The target is protein GrpE from the Parcubacteria group.

Target sequence: MSEQEQSIEEMKAERDKYLAGWQRAQADYENLKRETAARNGQLSQMVLEAMLMEMLPILDSVQLALAHAPEPPPKADTPMAWKDWVDGIRHIERHFADSFRQLGVDAVDALGKPFDPAFMEAVGEAAGASEGEVVEVKQAGYRIGEKCLRPAKVIVSKI

Starting minibinder: SYIRQSIEFLLNLIERLIEIIRKQIRQAREAVEEVENDPDLPPEEKEEDIREIRKMFRKNLNFLLPQLDIVTELVIRRIRRA

Nothing was tested at the bench, so every structure and every change in binding described here is a model's prediction.

## Step 1: Met56→Phe

The starting design was the first parent, the best design so far against which an edit was judged. Its Met56, in helix 2, lay against the target's Leu43, Ser44 and Val47.

As a result of Met56→Phe, much predicted affinity was lost, and the edit was dropped. The ring also reached target Gln42 and Leu48, and its backbone hydrogen-bonded to Gly41. However, the binder shifted, and its Gln67 lost hydrogen bonds to target His95 and Ser99. Fitting a rigid ring in place of flexible methionine probably disturbed the interface farther along.

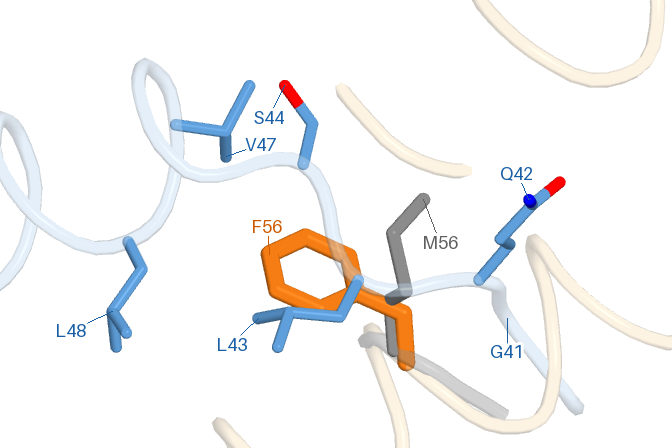
Met56→Phe beside target Leu43, Ser44 and Val47, with the old side chain gray, the new one orange and target residues blue. Dashes in these pictures mark polar contacts in a single prediction; the discussion ignores those that don't recur across predictions.

## Step 2: Arg4→Thr and Leu68→Gly

Neither Arg4, in the binder's helix 1, nor Leu68, in helix 2, had a steady target contact.

The pair made for a far worse predicted binder and was discarded. The model could no longer place the binder reliably. Glycine favors helices poorly and may have weakened the fold, though the two effects could not be separated.

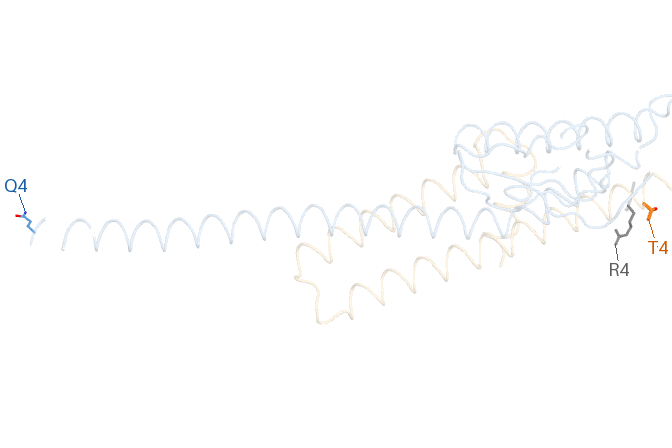
Arg4→Thr with target Gln4.

## Step 3: Leu17→Lys

Binder Leu17, in helix 1, rested on the target's Met55 and Ile58.

Put simply, Leu17→Lys was predicted to make the binder stick far less tightly, so leucine stayed. No dependable binding arrangement emerged. Burying a charge against these nonpolar side chains would cost lysine its surrounding water with little in return.

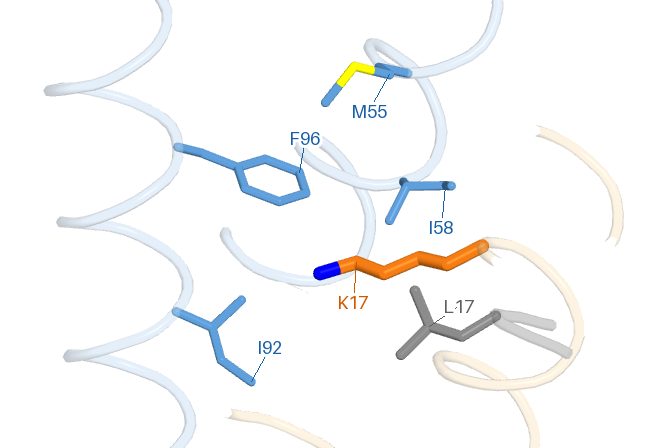
Leu17→Lys near target Met55, Ile58, Ile92 and Phe96.

## Step 4: Arg16→Leu and Phe57→Ile

In helix 1, binder Arg16 leaned on target Ile58 and hydrogen-bonded to Ser61 and the backbone of Pro57. In helix 2, Phe57 touched target Val47.

With both edits, the binder was expected to bind much less readily, and neither was kept. Leu16 retained Ile58 but could not form arginine's hydrogen bonds, while Ile57 lost touch with the target. Either loss could have mattered, and a new hydrogen bond from binder Tyr2 to the target's Glu71 backbone evidently did not compensate.

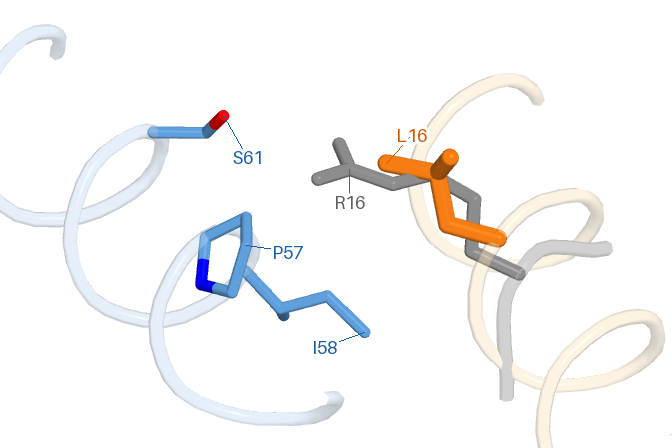
Arg16→Leu with target Pro57, Ile58 and Ser61.

## Step 5: Leu17→Tyr and Ala31→Ile

Both edits fell in the binder's helix 1, where Leu17 contacted target Met55 and Ile58 and Ala31 had no steady partner.

Predicted affinity was lost as a result, and the parent stood. Tyr17 held Ile58 but not Met55, and Ile31 made no contact. As the binder moved, its Phe63 left target Leu52 and its Gln67 lost the bond to His95. Tyrosine may have been too bulky and polar here, although Ile31 could have contributed.

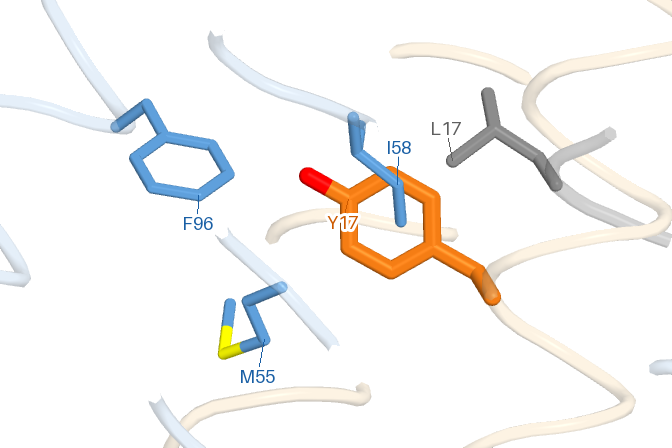
Leu17→Tyr near target Met55, Ile58 and Phe96.

## Step 6: Arg54→Tyr

Arg54, in the binder's helix 2, had no lasting contact with the target.

Arg54→Tyr made for a worse binder in the prediction and was set aside. The tyrosine lay against target Leu32, Glu35 and Thr36 and hydrogen-bonded to Glu35, but the binder shifted and its Tyr2 left target Pro73. The new contacts may have come at the expense of the overall fit.

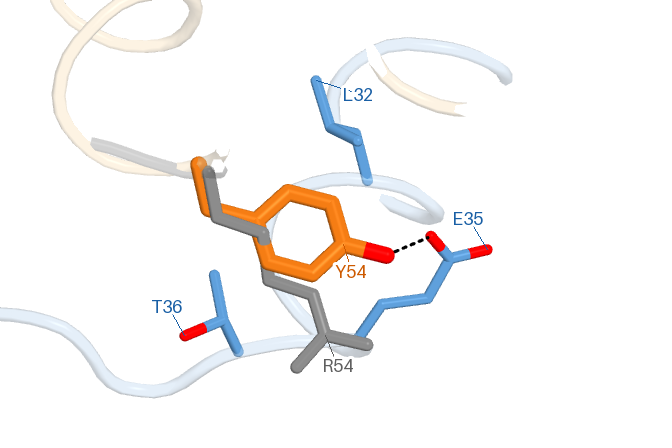
Arg54→Tyr with target Leu32, Glu35 and Thr36, the old binder overlaid on the new pose.

## Step 7: Gln67→Leu and Leu74→Phe

In helix 2, binder Gln67 hydrogen-bonded to target His95 and Ser99 and touched Phe96. Farther along, Leu74 sat against target Gly88 and Ile92.

Together, the edits were predicted to make the binder stick much less tightly, and they were dropped. Its position on the target became uncertain. Leucine cannot replace glutamine's hydrogen bonds, a plausible cause, but this step alone could not clear Phe74.

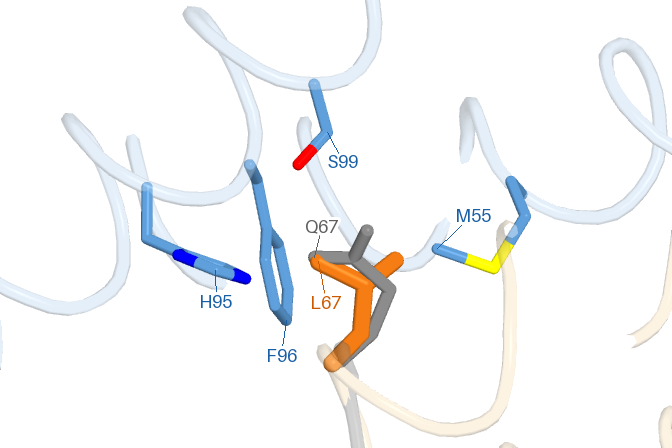
Gln67→Leu with target Met55, His95, Phe96 and Ser99, the variant overlaid on the parent's pose.

## Step 8: Leu17→Tyr and Arg58→Lys

The binder's Leu17, against target Met55 and Ile58, was changed again, this time with Arg58, a helix 2 residue without a steady target contact.

The variant was computed to bind far less readily and was discarded. The model found no convincing placement for it. Every replacement of Leu17 had fared poorly, suggesting a need for a compact, nonpolar side chain, though tyrosine was never tried alone.

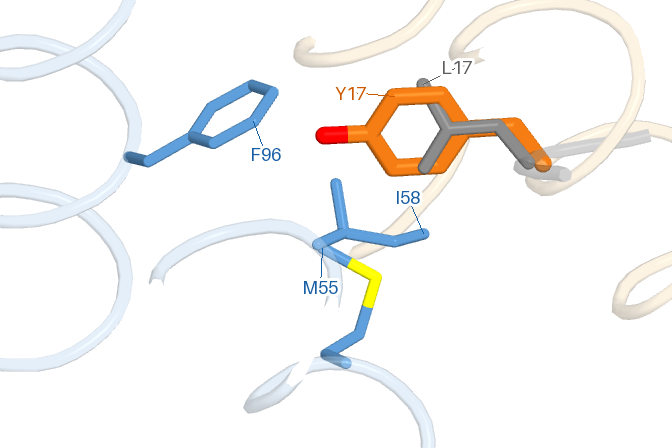
Leu17→Tyr near target Met55, Ile58 and Phe96, the variant overlaid on the parent's pose.

## Step 9: Glu48→Gln

Binder Glu48, in helix 2, did not steadily touch the target.

Predicted affinity was essentially neither gained nor lost, and the parent was retained. Gln48 also found no partner, while a shift took binder Met56 off target Val47. The charge at position 48 apparently mattered little.

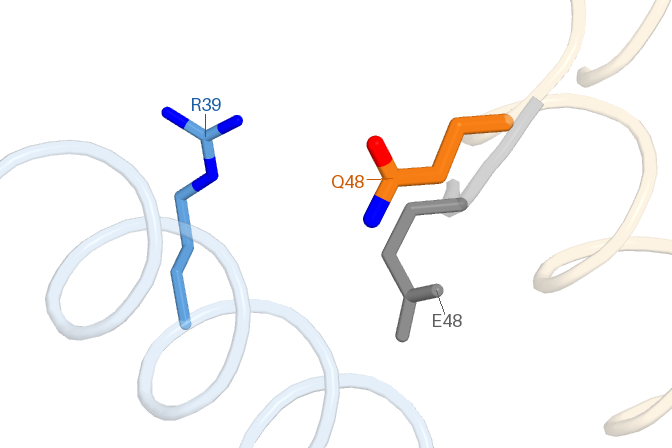
Glu48→Gln with target Arg39.

## Step 10: Ala28→Tyr

Ala28, in the binder's helix 1, had no regular partner on the target.

Ala28→Tyr made for a roughly unchanged binder in the model and was not adopted. Although the pose moved, the ring formed no steady contact, so its extra bulk probably had nothing to engage.

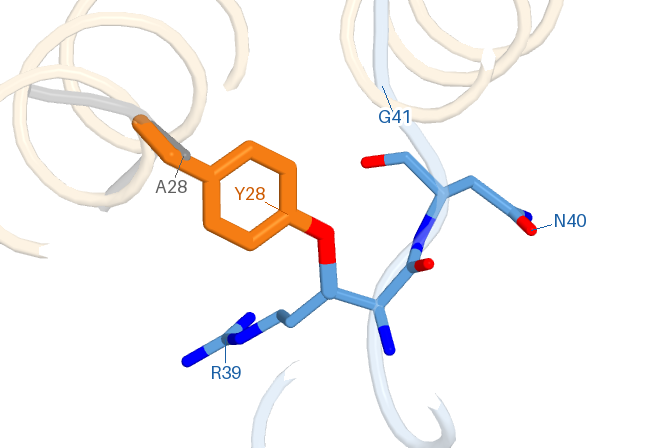
Ala28→Tyr with target Arg39, Asn40 and Gly41, the old binder overlaid on the new pose.

## Step 11: Leu61→Ile

Binder Leu61, in helix 2, made no consistent target contact.

With Leu61→Ile, the binder was predicted to stick about as before, so leucine remained. The pose shifted, but isoleucine also stayed clear of the target. Exchanging similar nonpolar side chains here seemed to change little.

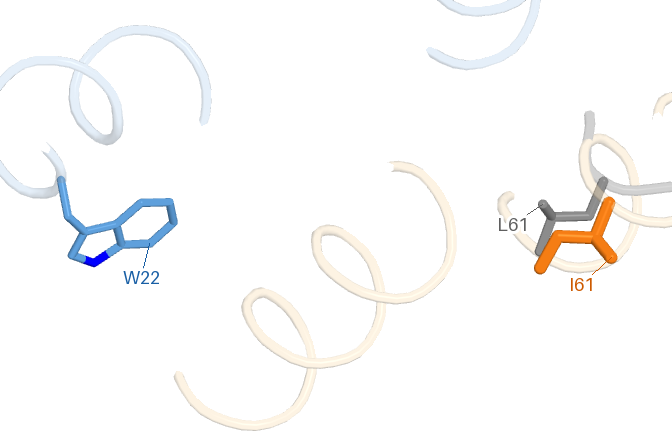
Leu61→Ile with target Trp22.

## Step 12: Ile3→Leu and Leu74→Phe

Ile3, at the start of the binder's helix 1, only grazed target Asp77 and Ala81. Leu74, in helix 2, contacted target Gly88 and Ile92.

The binder was now predicted to bind more readily, and this variant became the parent. Leu3 merely brushed Asp77, whereas Phe74 kept leucine's partners and added target Trp85 and Ile89. In the adjusted pose, binder Leu10 gained Trp85 and Phe9 lost Val62.

Glycine's lack of a side chain leaves room on a helix, and the ring plausibly filled the space over Gly88, although neither edit was tested alone. The result also pointed to Gln67→Leu as the likelier problem in step 7.

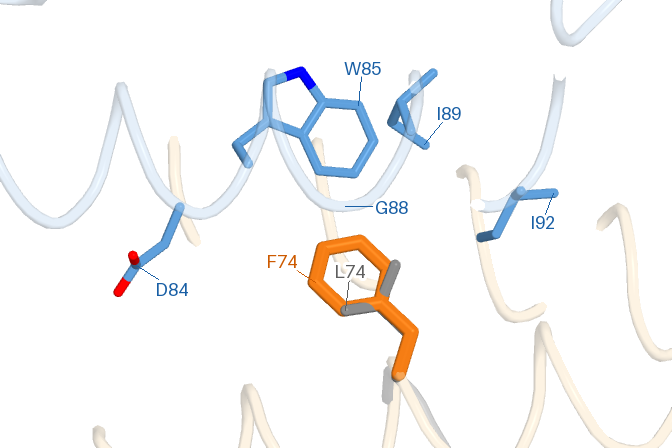
Leu74→Phe with target Trp85, Gly88, Ile89 and Ile92, the old binder overlaid on the new pose.

## Step 13: Leu68→Trp

In the new parent, Leu68 of helix 2 touched the target's Trp22.

As a result of Leu68→Trp, computed affinity fell, and the edit was rejected. The tryptophan still touched Trp22, so the contacts did not explain the decline. Together with step 2, this hinted that a medium-sized side chain suited the position.

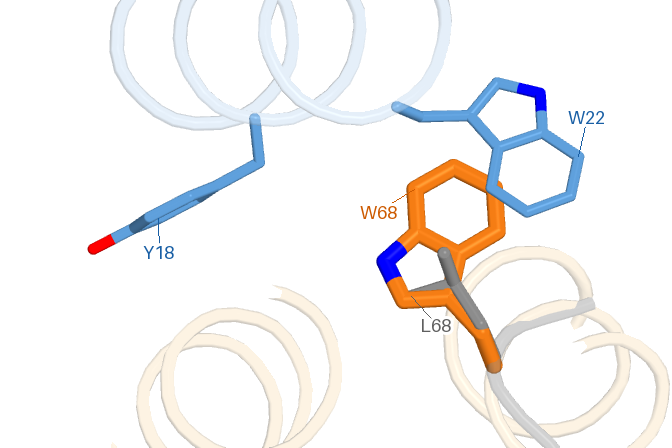
Leu68→Trp with target Tyr18 and Trp22.

## Step 14: Val71→Ala

Binder Val71, in helix 2, nestled against target Ile92 and Phe96.

Val71→Ala made for a far worse predicted binder, and valine stayed. The model no longer settled on a trustworthy complex. Alanine favors helices, so the likelier cause was a gap left in the hydrophobic center of the interface.

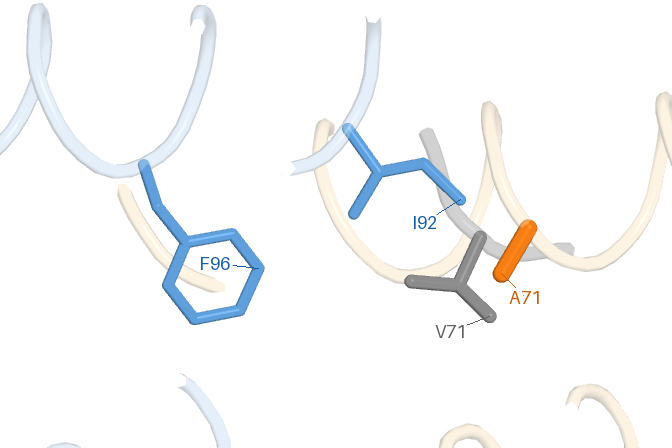
Val71→Ala with target Ile92 and Phe96.

## Step 15: Gln24→Lys

Gln24, in the binder's helix 1, lay against target Met51.

Put simply, Gln24→Lys made the modelled binder stick less tightly, and it was dropped. Lysine kept Met51 and formed a salt bridge with target Glu54. But the binder shifted, and target Val47 lost both its contact with binder Phe57 and its backbone hydrogen bond with Asn60. The salt bridge apparently did not repay those losses.

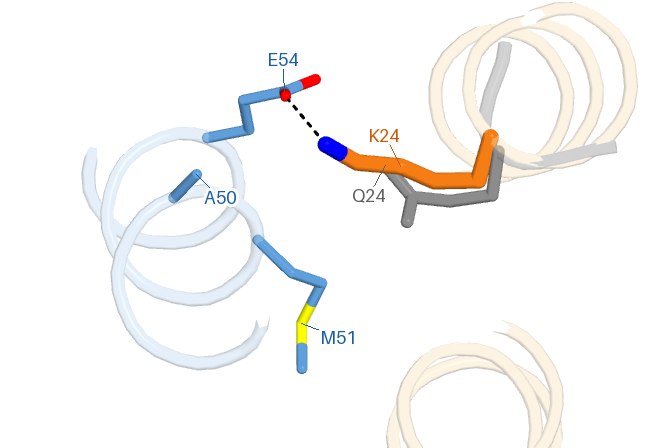
Gln24→Lys with target Ala50, Met51 and Glu54, the old binder overlaid on the new pose.

## Step 16: Leu61→Tyr

In this parent, Leu61 of helix 2 touched the target's Tyr29.

Carrying Leu61→Tyr, the binder was expected to bind much as before, and the parent stood. Tyrosine made no steady target contact. As in step 11, position 61 seemed to contribute little.

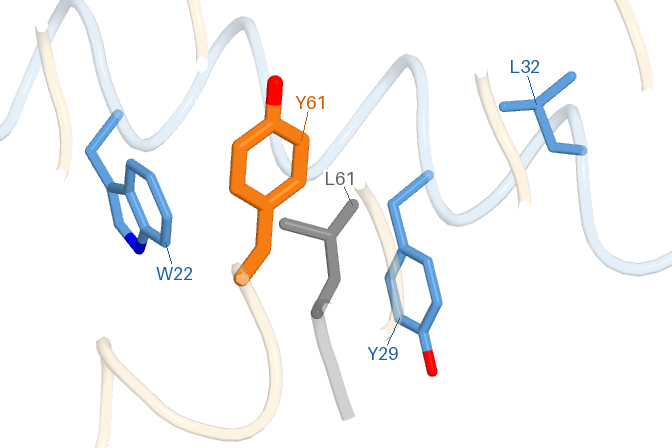
Leu61→Tyr with target Trp22, Tyr29 and Leu32.

## Step 17: Glu45→Ile

Glu45, early in the binder's helix 2, had no stable target contact.

Predicted affinity was gained through Glu45→Ile, and the variant became the parent. Isoleucine settled against target Tyr29, and the shifted binder engaged target Asn40 through an Asp49 hydrogen bond and a Met56 contact. A nonpolar side chain probably suited the aromatic ring better than a carboxylate, helping to seat this end of the helix.

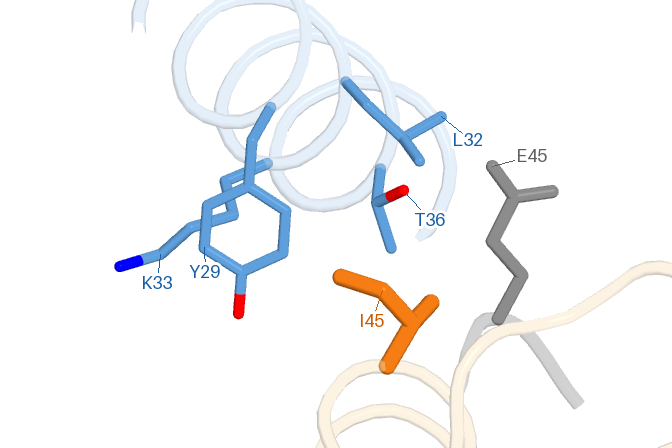
Glu45→Ile with target Tyr29, Leu32, Lys33 and Thr36.

## Step 18: Asp49→Ser and Lys59→Met

In helix 2, binder Asp49 formed a salt bridge with target Arg39 and a hydrogen bond with Asn40. Lys59 had no steady partner on the target.

The pair made for a virtually unchanged predicted binder and was not carried forward. Ser49 only skimmed target Thr36 and Asn40, and Met59 made no steady contact. Asp49's polar links may have been worth little, unless Met59 offset their loss.

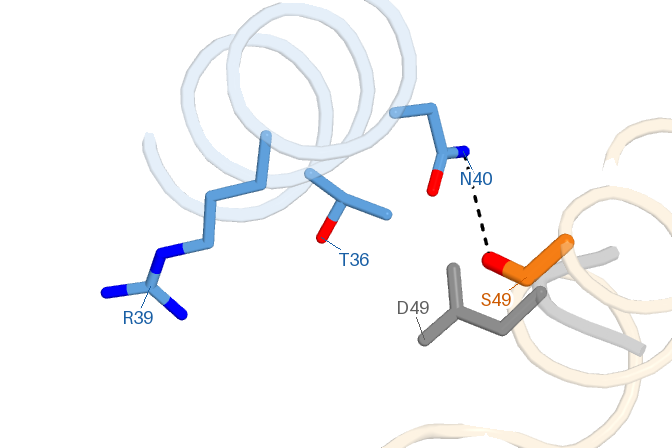
Asp49→Ser with target Thr36, Arg39 and Asn40.

## What the predictions favor

The best design combined Ile3→Leu, Glu45→Ile and Leu74→Phe. It was predicted to bind far better than the starting design, with a confidently modelled interface.

Final sequence: SYLRQSIEFLLNLIERLIEIIRKQIRQAREAVEEVENDPDLPPEIKEEDIREIRKMFRKNLNFLLPQLDIVTEFVIRRIRRA

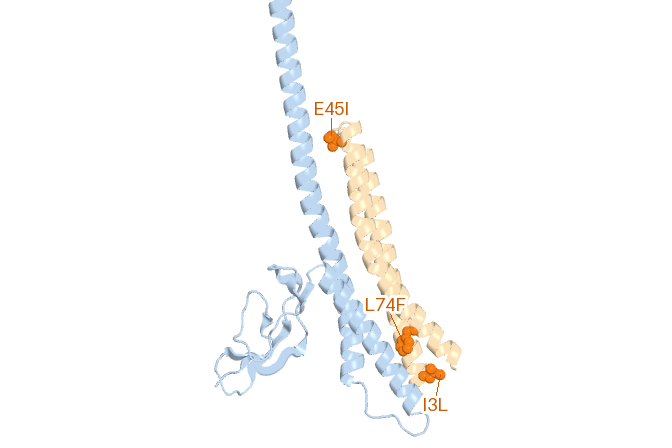
The final complex, with the target pale blue, the binder pale orange and side chains that differ from the start as orange spheres.

The predictions favored a closely fitted hydrophobic center. The binder needed a compact nonpolar side chain such as Leu17 against target Met55 and Ile58, and the bulk of Val71 against Ile92 and Phe96. Binder Phe63 and Leu64 covered target Met51 and Met55, though neither was varied. Toward the ends, the model favored aromatic Phe74 over target Gly88 and Trp85, and nonpolar Ile45 against Tyr29. Flexible Met56 and medium-sized Leu68 outperformed larger rings.

Polar side chains appeared valuable where they had matching partners: binder Arg16 with target Ser61 and the Pro57 backbone, and Gln67 with His95 and Ser99. That evidence came from paired edits. Binder positions 28, 48 and 61 tolerated the replacements tried.

The predictions argued against placing charge in the hydrophobic center, hollowing it out, or adding a ring or salt bridge at the cost of established contacts elsewhere.